Substitutions in a minibinder designed against YtxJ

The target is the bacillithiol system redox-active protein YtxJ from Alteribacter, possibly a single domain of it.

Target sequence: MSMTKISTVQEWEKLLKDNEHFYFLKNSTTCPISTQAFNETENFSEEEKSVPVFYLDVQEARSLSNEIANRLNVKHESPQAFLIQDGEVKWHDSHWNVTKETLARALNQ

Starting minibinder: NRMKMLQFIRILKTLLADLESGRLTAKQVAGEVILALEEYIPYAKESFKLIYRQFLAVFKAMYENNAPKDFVEDHVKALIAVAERE

Predicted complex (target, then binder):
Amino acid sequence: MSMTKISTVQEWEKLLKDNEHFYFLKNSTTCPISTQAFNETENFSEEEKSVPVFYLDVQEARSLSNEIANRLNVKHESPQAFLIQDGEVKWHDSHWNVTKETLARALNQ
Amino acid sequence: NRMKMLQFIRILKTLLADLESGRLTAKQVAGEVILALEEYIPYAKESFKLIYRQFLAVFKAMYENNAPKDFVEDHVKALIAVAERE
């Protein structure tokens, strides 16, 4: 299953309405460690098909990225991954800690 | 060299604090990170030298193009995370 890119607050609000739970990744196209986080998350999404996975590119969607940080009350980092359940943050982590293993662990906690 | 690595991490954390407080501009911080990377890379673990060179290229581009504070901040934080894993 491929990851779906979002770029607007309207798309974010639709995700919250349409999904009881989902993963969300803040990706950076220029950050050297973000490629690995993206690949790890993509590999996870191919194995775990019951929970949809979305992402934004911080370079093109900075205002959305900041709005999400404000709404969730979680300090912005990049790369940064979230598991959202019923509109609330169940788990988040950043940088090297975004792996297939940590994503899976978050779902089963 | 562990001592060189700890000095590198300390420099980066000080630059991050200076950026966040406004004591240094984004361009000044990018420039200081370039210098710190150039000095540290020869001492870095071989398996990490490639990723440090990739960060060096990114900071050079950010410096040349006057990247905004939030982009520089994101990359300084990411670089600290790499150095701490080494």

All structures and effects described here come from calculation, and none has been measured experimentally.

1. The first mutant changes binder aspartate 70 to glutamate, phenylalanine 71 to aspartate and histidine 75 to glutamate, all in helix 4, and predicted affinity rises. Glu70 keeps the salt bridge to target Arg62 and adds a hydrogen bond to Asn66. Asp71 trades the ring's contacts with target Gln59 and Arg62 for another salt bridge to that arginine. Glu75 still hydrogen-bonds to target Thr30 and now also to the Cys31 backbone. Better polar pairing probably explains the gain, and this mutant becomes the parent.

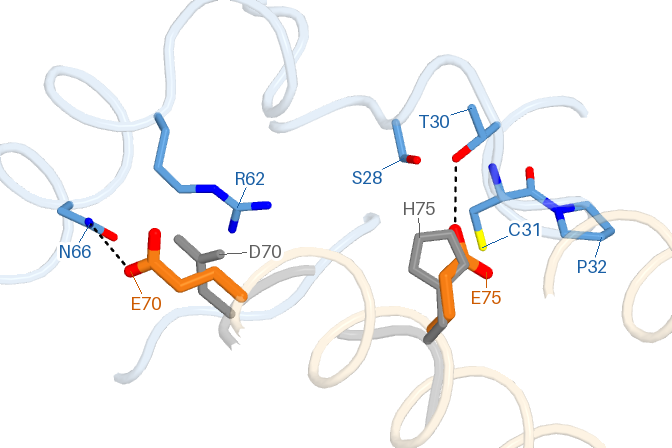
Histidine 75 to glutamate and aspartate 70 to glutamate near target Thr30, Cys31, Arg62 and Asn66, with old side chains gray, new ones orange and target residues blue. Each close-up shows one of several predicted models, with close polar atoms joined by dashes; the text counts only contacts that most of the models share.

2. Changing glutamine 54 to lysine, alanine 78 to proline, alanine 81 to glycine and arginine 85 to glutamate is strongly disfavored by the calculation. Lys54 and Glu85 still meet target Pro32 and Trp96, respectively, but Gly81 gives up target His95 and binder Val82 loses Ile33. Although Pro78 touches both Cys31 and Ile33 of the target, proline and glycine tend to destabilize helices and may weaken helix 4.

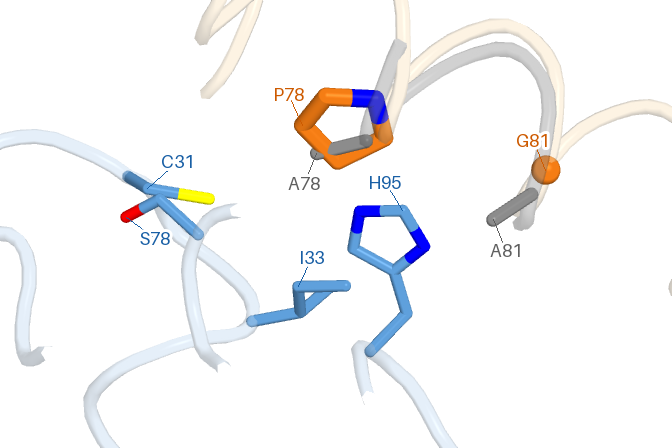
Alanine 78 to proline and alanine 81 to glycine, with target Cys31, Ile33 and His95.

3. With isoleucine 51 to valine, glutamine 54 to tyrosine, aspartate 71 to glutamate and arginine 85 to leucine, predicted affinity falls sharply. In the parent, Ile51 and Gln54 of helix 3 lie against target Pro32, Asp71 pairs with Arg62, and Arg85 rests on Trp96. The mutant cannot be placed reliably on the target, so its new contacts are unknown.

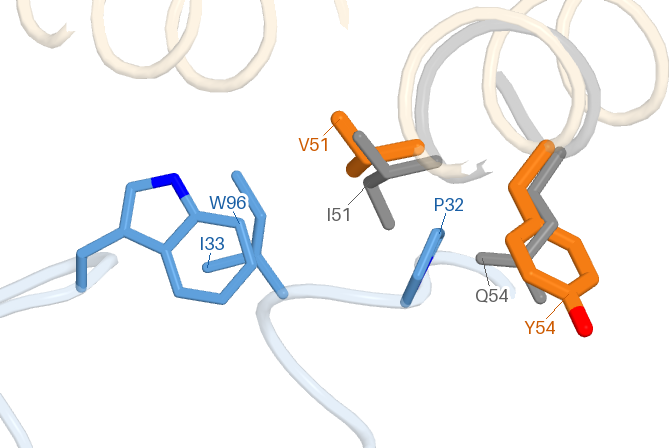
Isoleucine 51 to valine and glutamine 54 to tyrosine, with target Pro32, Ile33 and Trp96.

4. The combination of isoleucine 51 to proline, glutamate 70 to glutamine, lysine 77 to arginine and alanine 81 to methionine is predicted to be highly deleterious. No dependable binding geometry emerges. Proline may distort helix 3 where it meets target Pro32 and Ile33, and uncharged Gln70 cannot form a salt bridge with target Arg62.

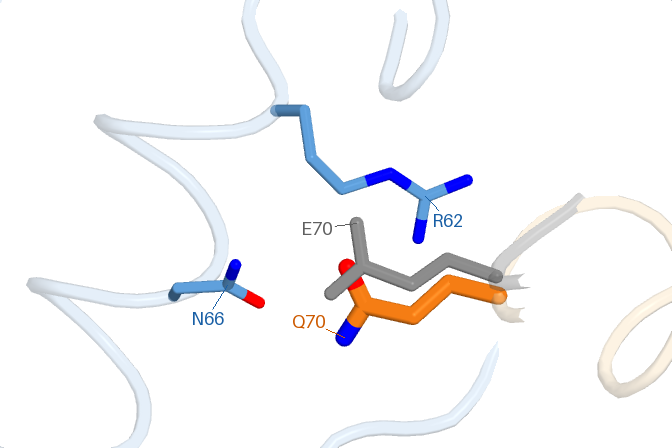
Glutamate 70 to glutamine, beside target Arg62 and Asn66.

5. Predicted affinity falls steeply on changing phenylalanine 55 to isoleucine, aspartate 74 to leucine and alanine 81 to proline. The modelled arrangement is uncertain. Leucine can reproduce neither Asp74's salt bridge to target Arg62 nor its hydrogen bond to His76, but the proline in helix 4 or the missing ring against target Pro32 could matter as much.

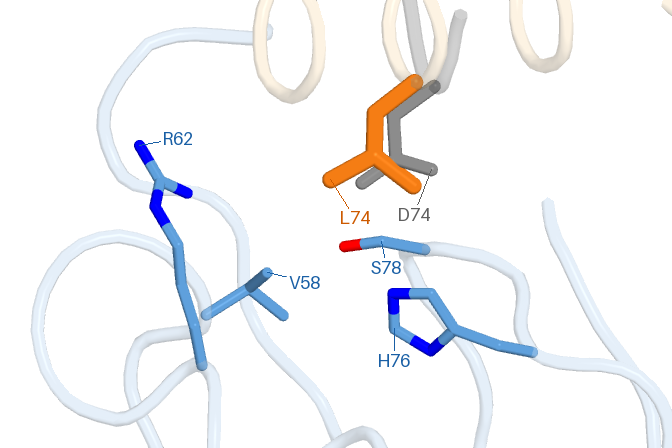
Aspartate 74 to leucine, with target Arg62, His76 and Ser78.

6. A mutant with methionine 5 to arginine, glycine 31 to lysine and alanine 81 to tyrosine is favored by the calculation. Positions 5 and 31, in helices 1 and 2, make no lasting target contact before or after. Whereas Ala81 touches only target His95, Tyr81 also reaches Trp96. This broader aromatic contact plausibly outweighs the loss of binder Ile51 and Ala78 contacts around target Ile33, though the distant substitutions may contribute. All three are carried forward.

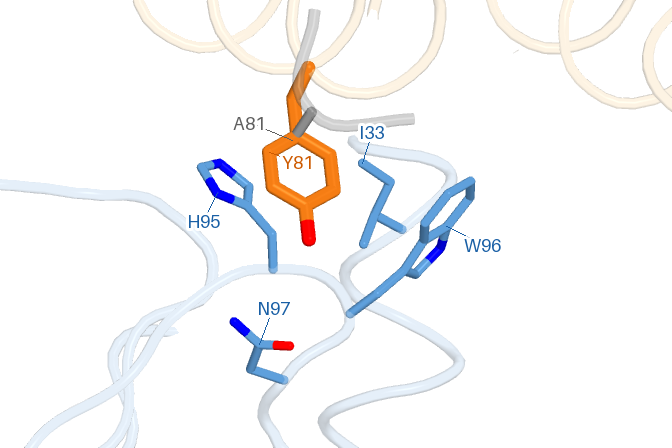
Alanine 81 to tyrosine, beside target His95 and Trp96.

7. Together, glutamine 54 to isoleucine, valine 58 to glutamine, aspartate 74 to arginine and tyrosine 81 to leucine are predicted to be severely deleterious. The complex is too uncertain for contacts to be assigned. Arg74 would bring a positive charge toward target Arg62, Gln58 replaces a nonpolar contact with Thr30 and Pro32, and Leu81 offers no ring to His95 and Trp96.

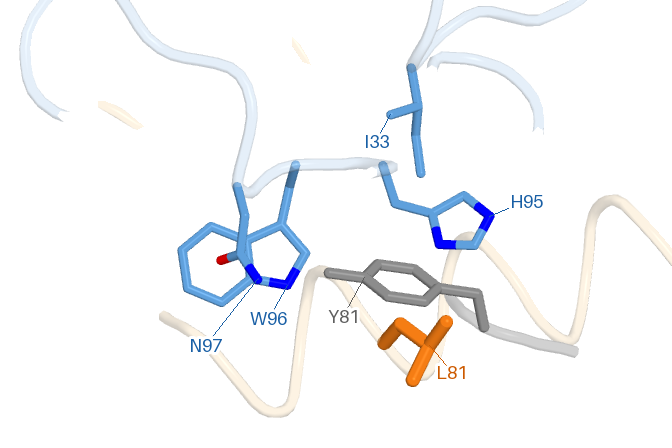
Tyrosine 81 to leucine, beside target His95 and Trp96.

8. Glutamate 70 to arginine, glutamate 75 to valine and tyrosine 81 to threonine produce a large fall in predicted affinity, leaving no trustworthy model of the complex. Arg70 may repel target Arg62, the Val75 side chain cannot hydrogen-bond to Thr30, and threonine is probably too short to span His95 and Trp96.

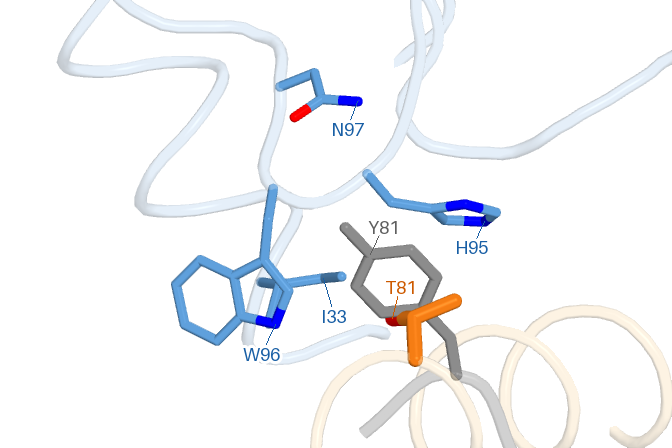
Tyrosine 81 to threonine, beside target His95 and Trp96.

9. The calculation heavily disfavors phenylalanine 55 to valine combined with glutamate 70 to valine and alanine 78 to phenylalanine. The binder's placement is again unresolved. The valines remove a ring from target Pro32 and Ile33 and a carboxylate from beside Arg62. Ala78 only grazes target Cys31, Ile33 and His95, yet that gap may be too narrow for phenylalanine.

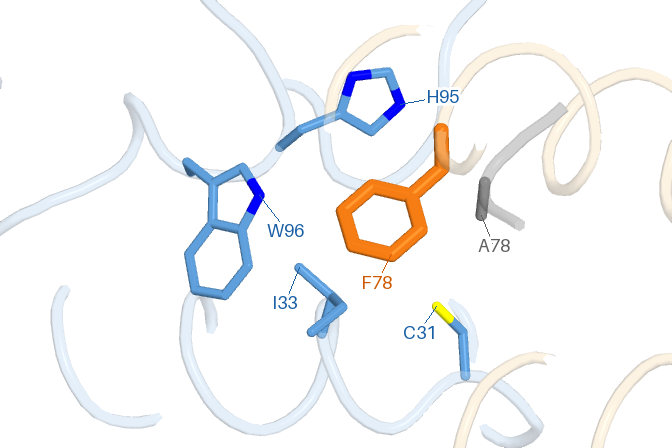
Alanine 78 to phenylalanine, among target Cys31, Ile33 and His95.

10. When phenylalanine 55 to glutamine accompanies aspartate 74 to glutamate and tyrosine 81 to threonine, predicted affinity falls markedly. Without a credible docked structure, the cause remains open. Glu74 preserves the charge facing target Arg62 but lengthens its reach, while the other substitutions withdraw aromatic rings from target Pro32, Ile33, His95 and Trp96.

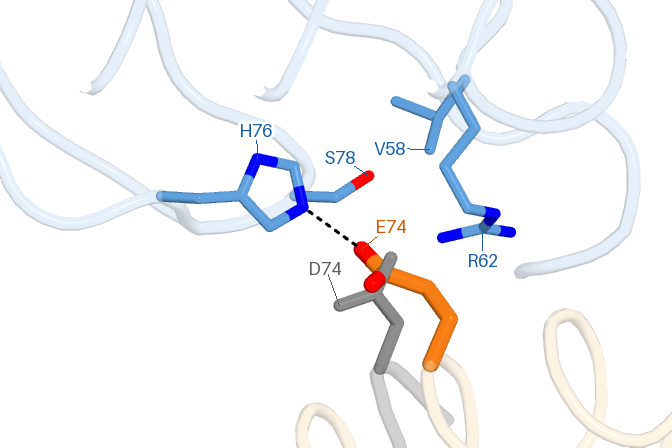
Aspartate 74 to glutamate, with target Arg62, His76 and Ser78.

11. Changing arginine 2 to lysine, lysine 45 to serine, valine 58 to alanine and glutamate 75 to asparagine is predicted to be beneficial. Positions 2 and 45 stay clear of the target. Ala58 retains target Pro32 but releases Thr30, whose side chain and backbone both hydrogen-bond to Asn75. Binder Asp71 gains a hydrogen bond to target Gln59, and Ile51 regains Ile33. The smaller side chains may let this loop of the target fit more closely. This mutant is the new parent.

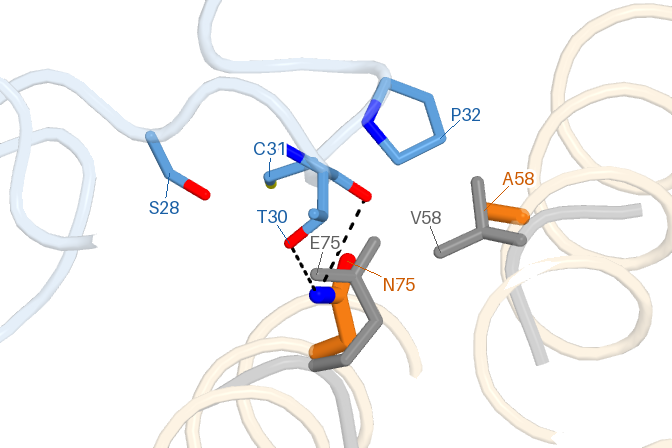
Glutamate 75 to asparagine and valine 58 to alanine, with target Thr30, Cys31 and Pro32.

12. Alanine 57 to asparagine, proline 68 to serine and asparagine 75 to glutamate are together predicted to be neutral, and the parent is retained. Positions 57 and 68 lack stable target contacts. Glu75 keeps a hydrogen bond to target Thr30 but not the one to its backbone, and binder Asp71 loses its bond to Gln59. These extra bonds therefore seem dispensable.

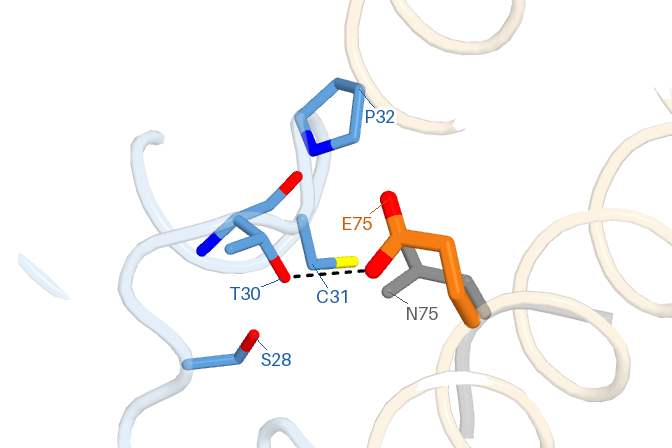
Asparagine 75 to glutamate, with target Thr30 and Cys31.

13. A mutant carrying isoleucine 51 to glutamine, aspartate 74 to asparagine, alanine 78 to histidine and arginine 85 to asparagine is strongly disfavored by the calculation. Its position on the target is unreliable. Gln51 and His78 would set polar groups against target Ile33, with histidine possibly crowding it. Asn74 removes a charge facing Arg62, and Asn85 shortens the side chain lying on Trp96.

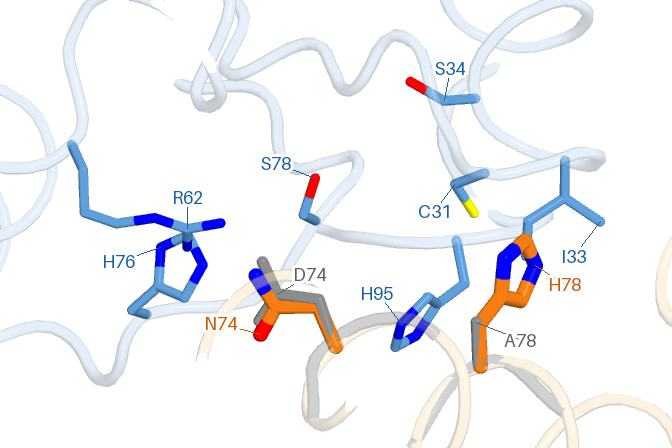
Aspartate 74 to asparagine and alanine 78 to histidine, laid onto the parent's pose near target Ile33, Arg62 and His76.

14. Predicted affinity falls with glutamate 70 to aspartate, asparagine 75 to histidine and tyrosine 81 to alanine. Asp70 still touches target Arg62, and His75 hydrogen-bonds to both Thr30 and Cys31. However, Ala81 reaches only target His95, binder Phe48 also loses Trp96, and Asp71 parts from Gln59. Reduced coverage of the tryptophan is one plausible cause.

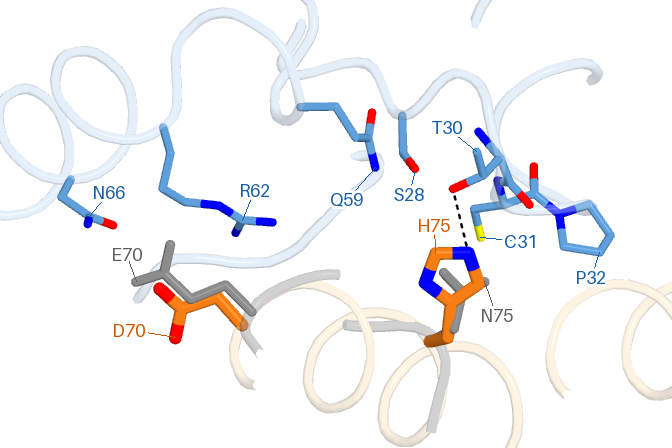
Asparagine 75 to histidine and glutamate 70 to aspartate, with target Thr30, Cys31 and Arg62.

15. Phenylalanine 55 to tryptophan, aspartate 74 to serine, lysine 77 to aspartate and tyrosine 81 to aspartate leave predicted affinity about unchanged, so the parent stays. Trp55 maintains contact with target Pro32 and Ile33. Ser74 forfeits the bonds to target Arg62 and His76, while position 77 exchanges one like-charged neighbor, target Lys75, for another, target Glu77. Asp81 loses target Trp96 but hydrogen-bonds to His95, and binder Arg85 bonds to Asn97. Gains may offset losses here, and evidently neither Asp74 nor Tyr81 is indispensable.

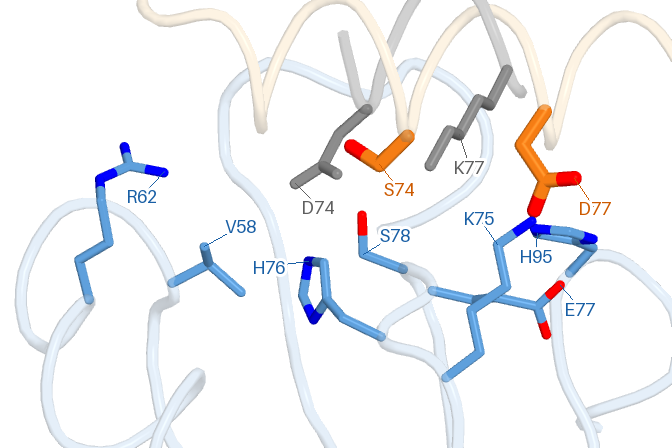
Aspartate 74 to serine and lysine 77 to aspartate, with target Arg62, Lys75, His76 and Glu77.

16. The calculation neither favors nor disfavors leucine 24 to methionine, serine 45 to lysine, phenylalanine 48 to tyrosine and asparagine 75 to glutamate, and none is carried forward. Loop positions 24 and 45 remain off the interface, and Tyr48 preserves the aromatic contact with target Trp96. Glu75 again holds target Thr30 without the backbone bond, suggesting that either polar residue can serve.

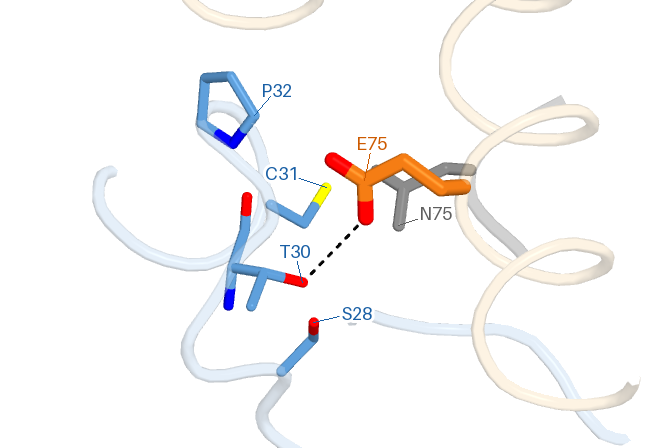
Asparagine 75 to glutamate, beside target Thr30, Cys31 and Pro32.

17. Changing glutamine 54 to lysine, alanine 61 to asparagine, aspartate 71 to glutamate and tyrosine 81 to alanine is predicted to be deleterious. Lys54 stays on target Pro32, and position 61 makes no persistent contact. Glu71 bonds to target Thr30 in place of Gln59 and Arg62, sacrificing a salt bridge. As in mutant 14, both position 81 and binder Phe48 lose target Trp96. Either loss could explain the result.

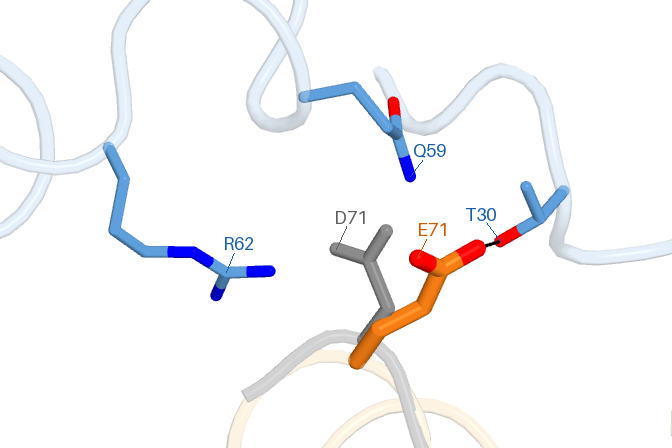
Aspartate 71 to glutamate, with target Thr30, Gln59 and Arg62.

18. With glutamate 70 to aspartate, lysine 77 to arginine and tyrosine 81 to glutamate, predicted affinity falls greatly. Asp70 remains against target Arg62, and Arg77 is still near the like charge of target Lys75. Glu81 touches target His95 but has neither tyrosine's Trp96 contact nor the hydrogen bond made by Asp81. These changes do not fully explain so large an effect.

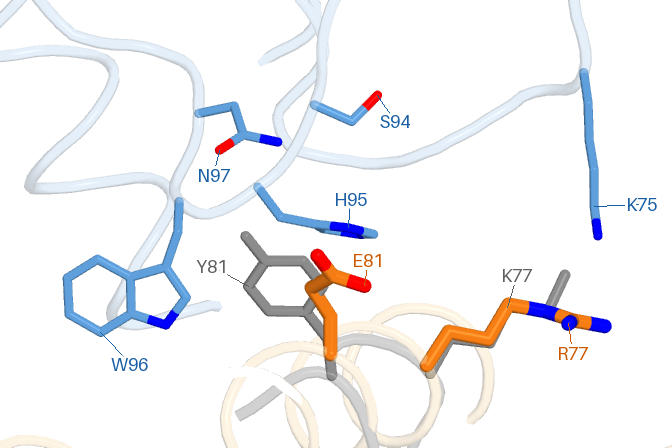
Tyrosine 81 to glutamate and lysine 77 to arginine, with target Lys75, His95 and Trp96.

The best design overall is mutant 11, which accumulates the substitutions of mutants 1, 6 and 11. Its interface is modelled with confidence, and its predicted affinity is far above that of the starting design.

Final sequence: NKMKRLQFIRILKTLLADLESGRLTAKQVAKEVILALEEYIPYASESFKLIYRQFLAAFKAMYENNAPKEDVEDNVKALIYVAERE

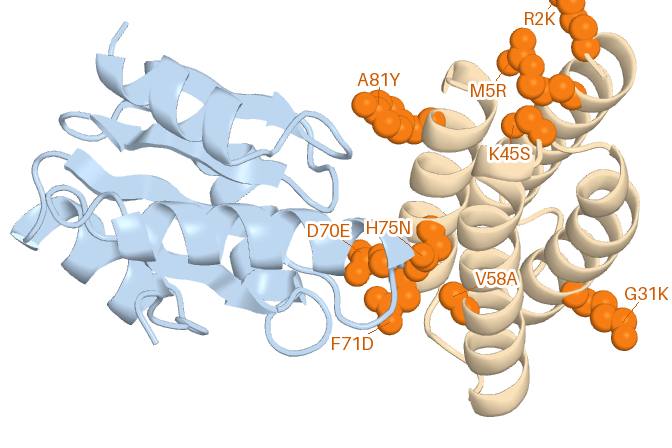
The final complex, with the target pale blue, the binder pale orange and side chains that differ from the start shown as orange spheres.

Because every mutant combines several substitutions, the preferences at single positions are inferences. The predictions favor acidic side chains facing target Arg62, namely Glu70, Asp71 and Asp74, although serine at 74 is tolerated in one combination. Binder position 75 suits a hydrogen-bonding partner for target Thr30, with asparagine and glutamate performing similarly.

Over target Pro32 and Ile33, the calculations favor nonpolar coverage from Ile51, an aromatic residue at 55 and Val82, with small alanines at 58 and 78. Around target His95 and Trp96 they favor Tyr81, supported by an aromatic residue at 48 and the long side chain of Arg85. Aspartate is the only replacement for Tyr81 that appears without a predicted penalty. The predictions argue against proline or glycine within the contacting helices, positive or nonpolar residues facing target Arg62, bulky residues at 78 and removal of the ring at 55.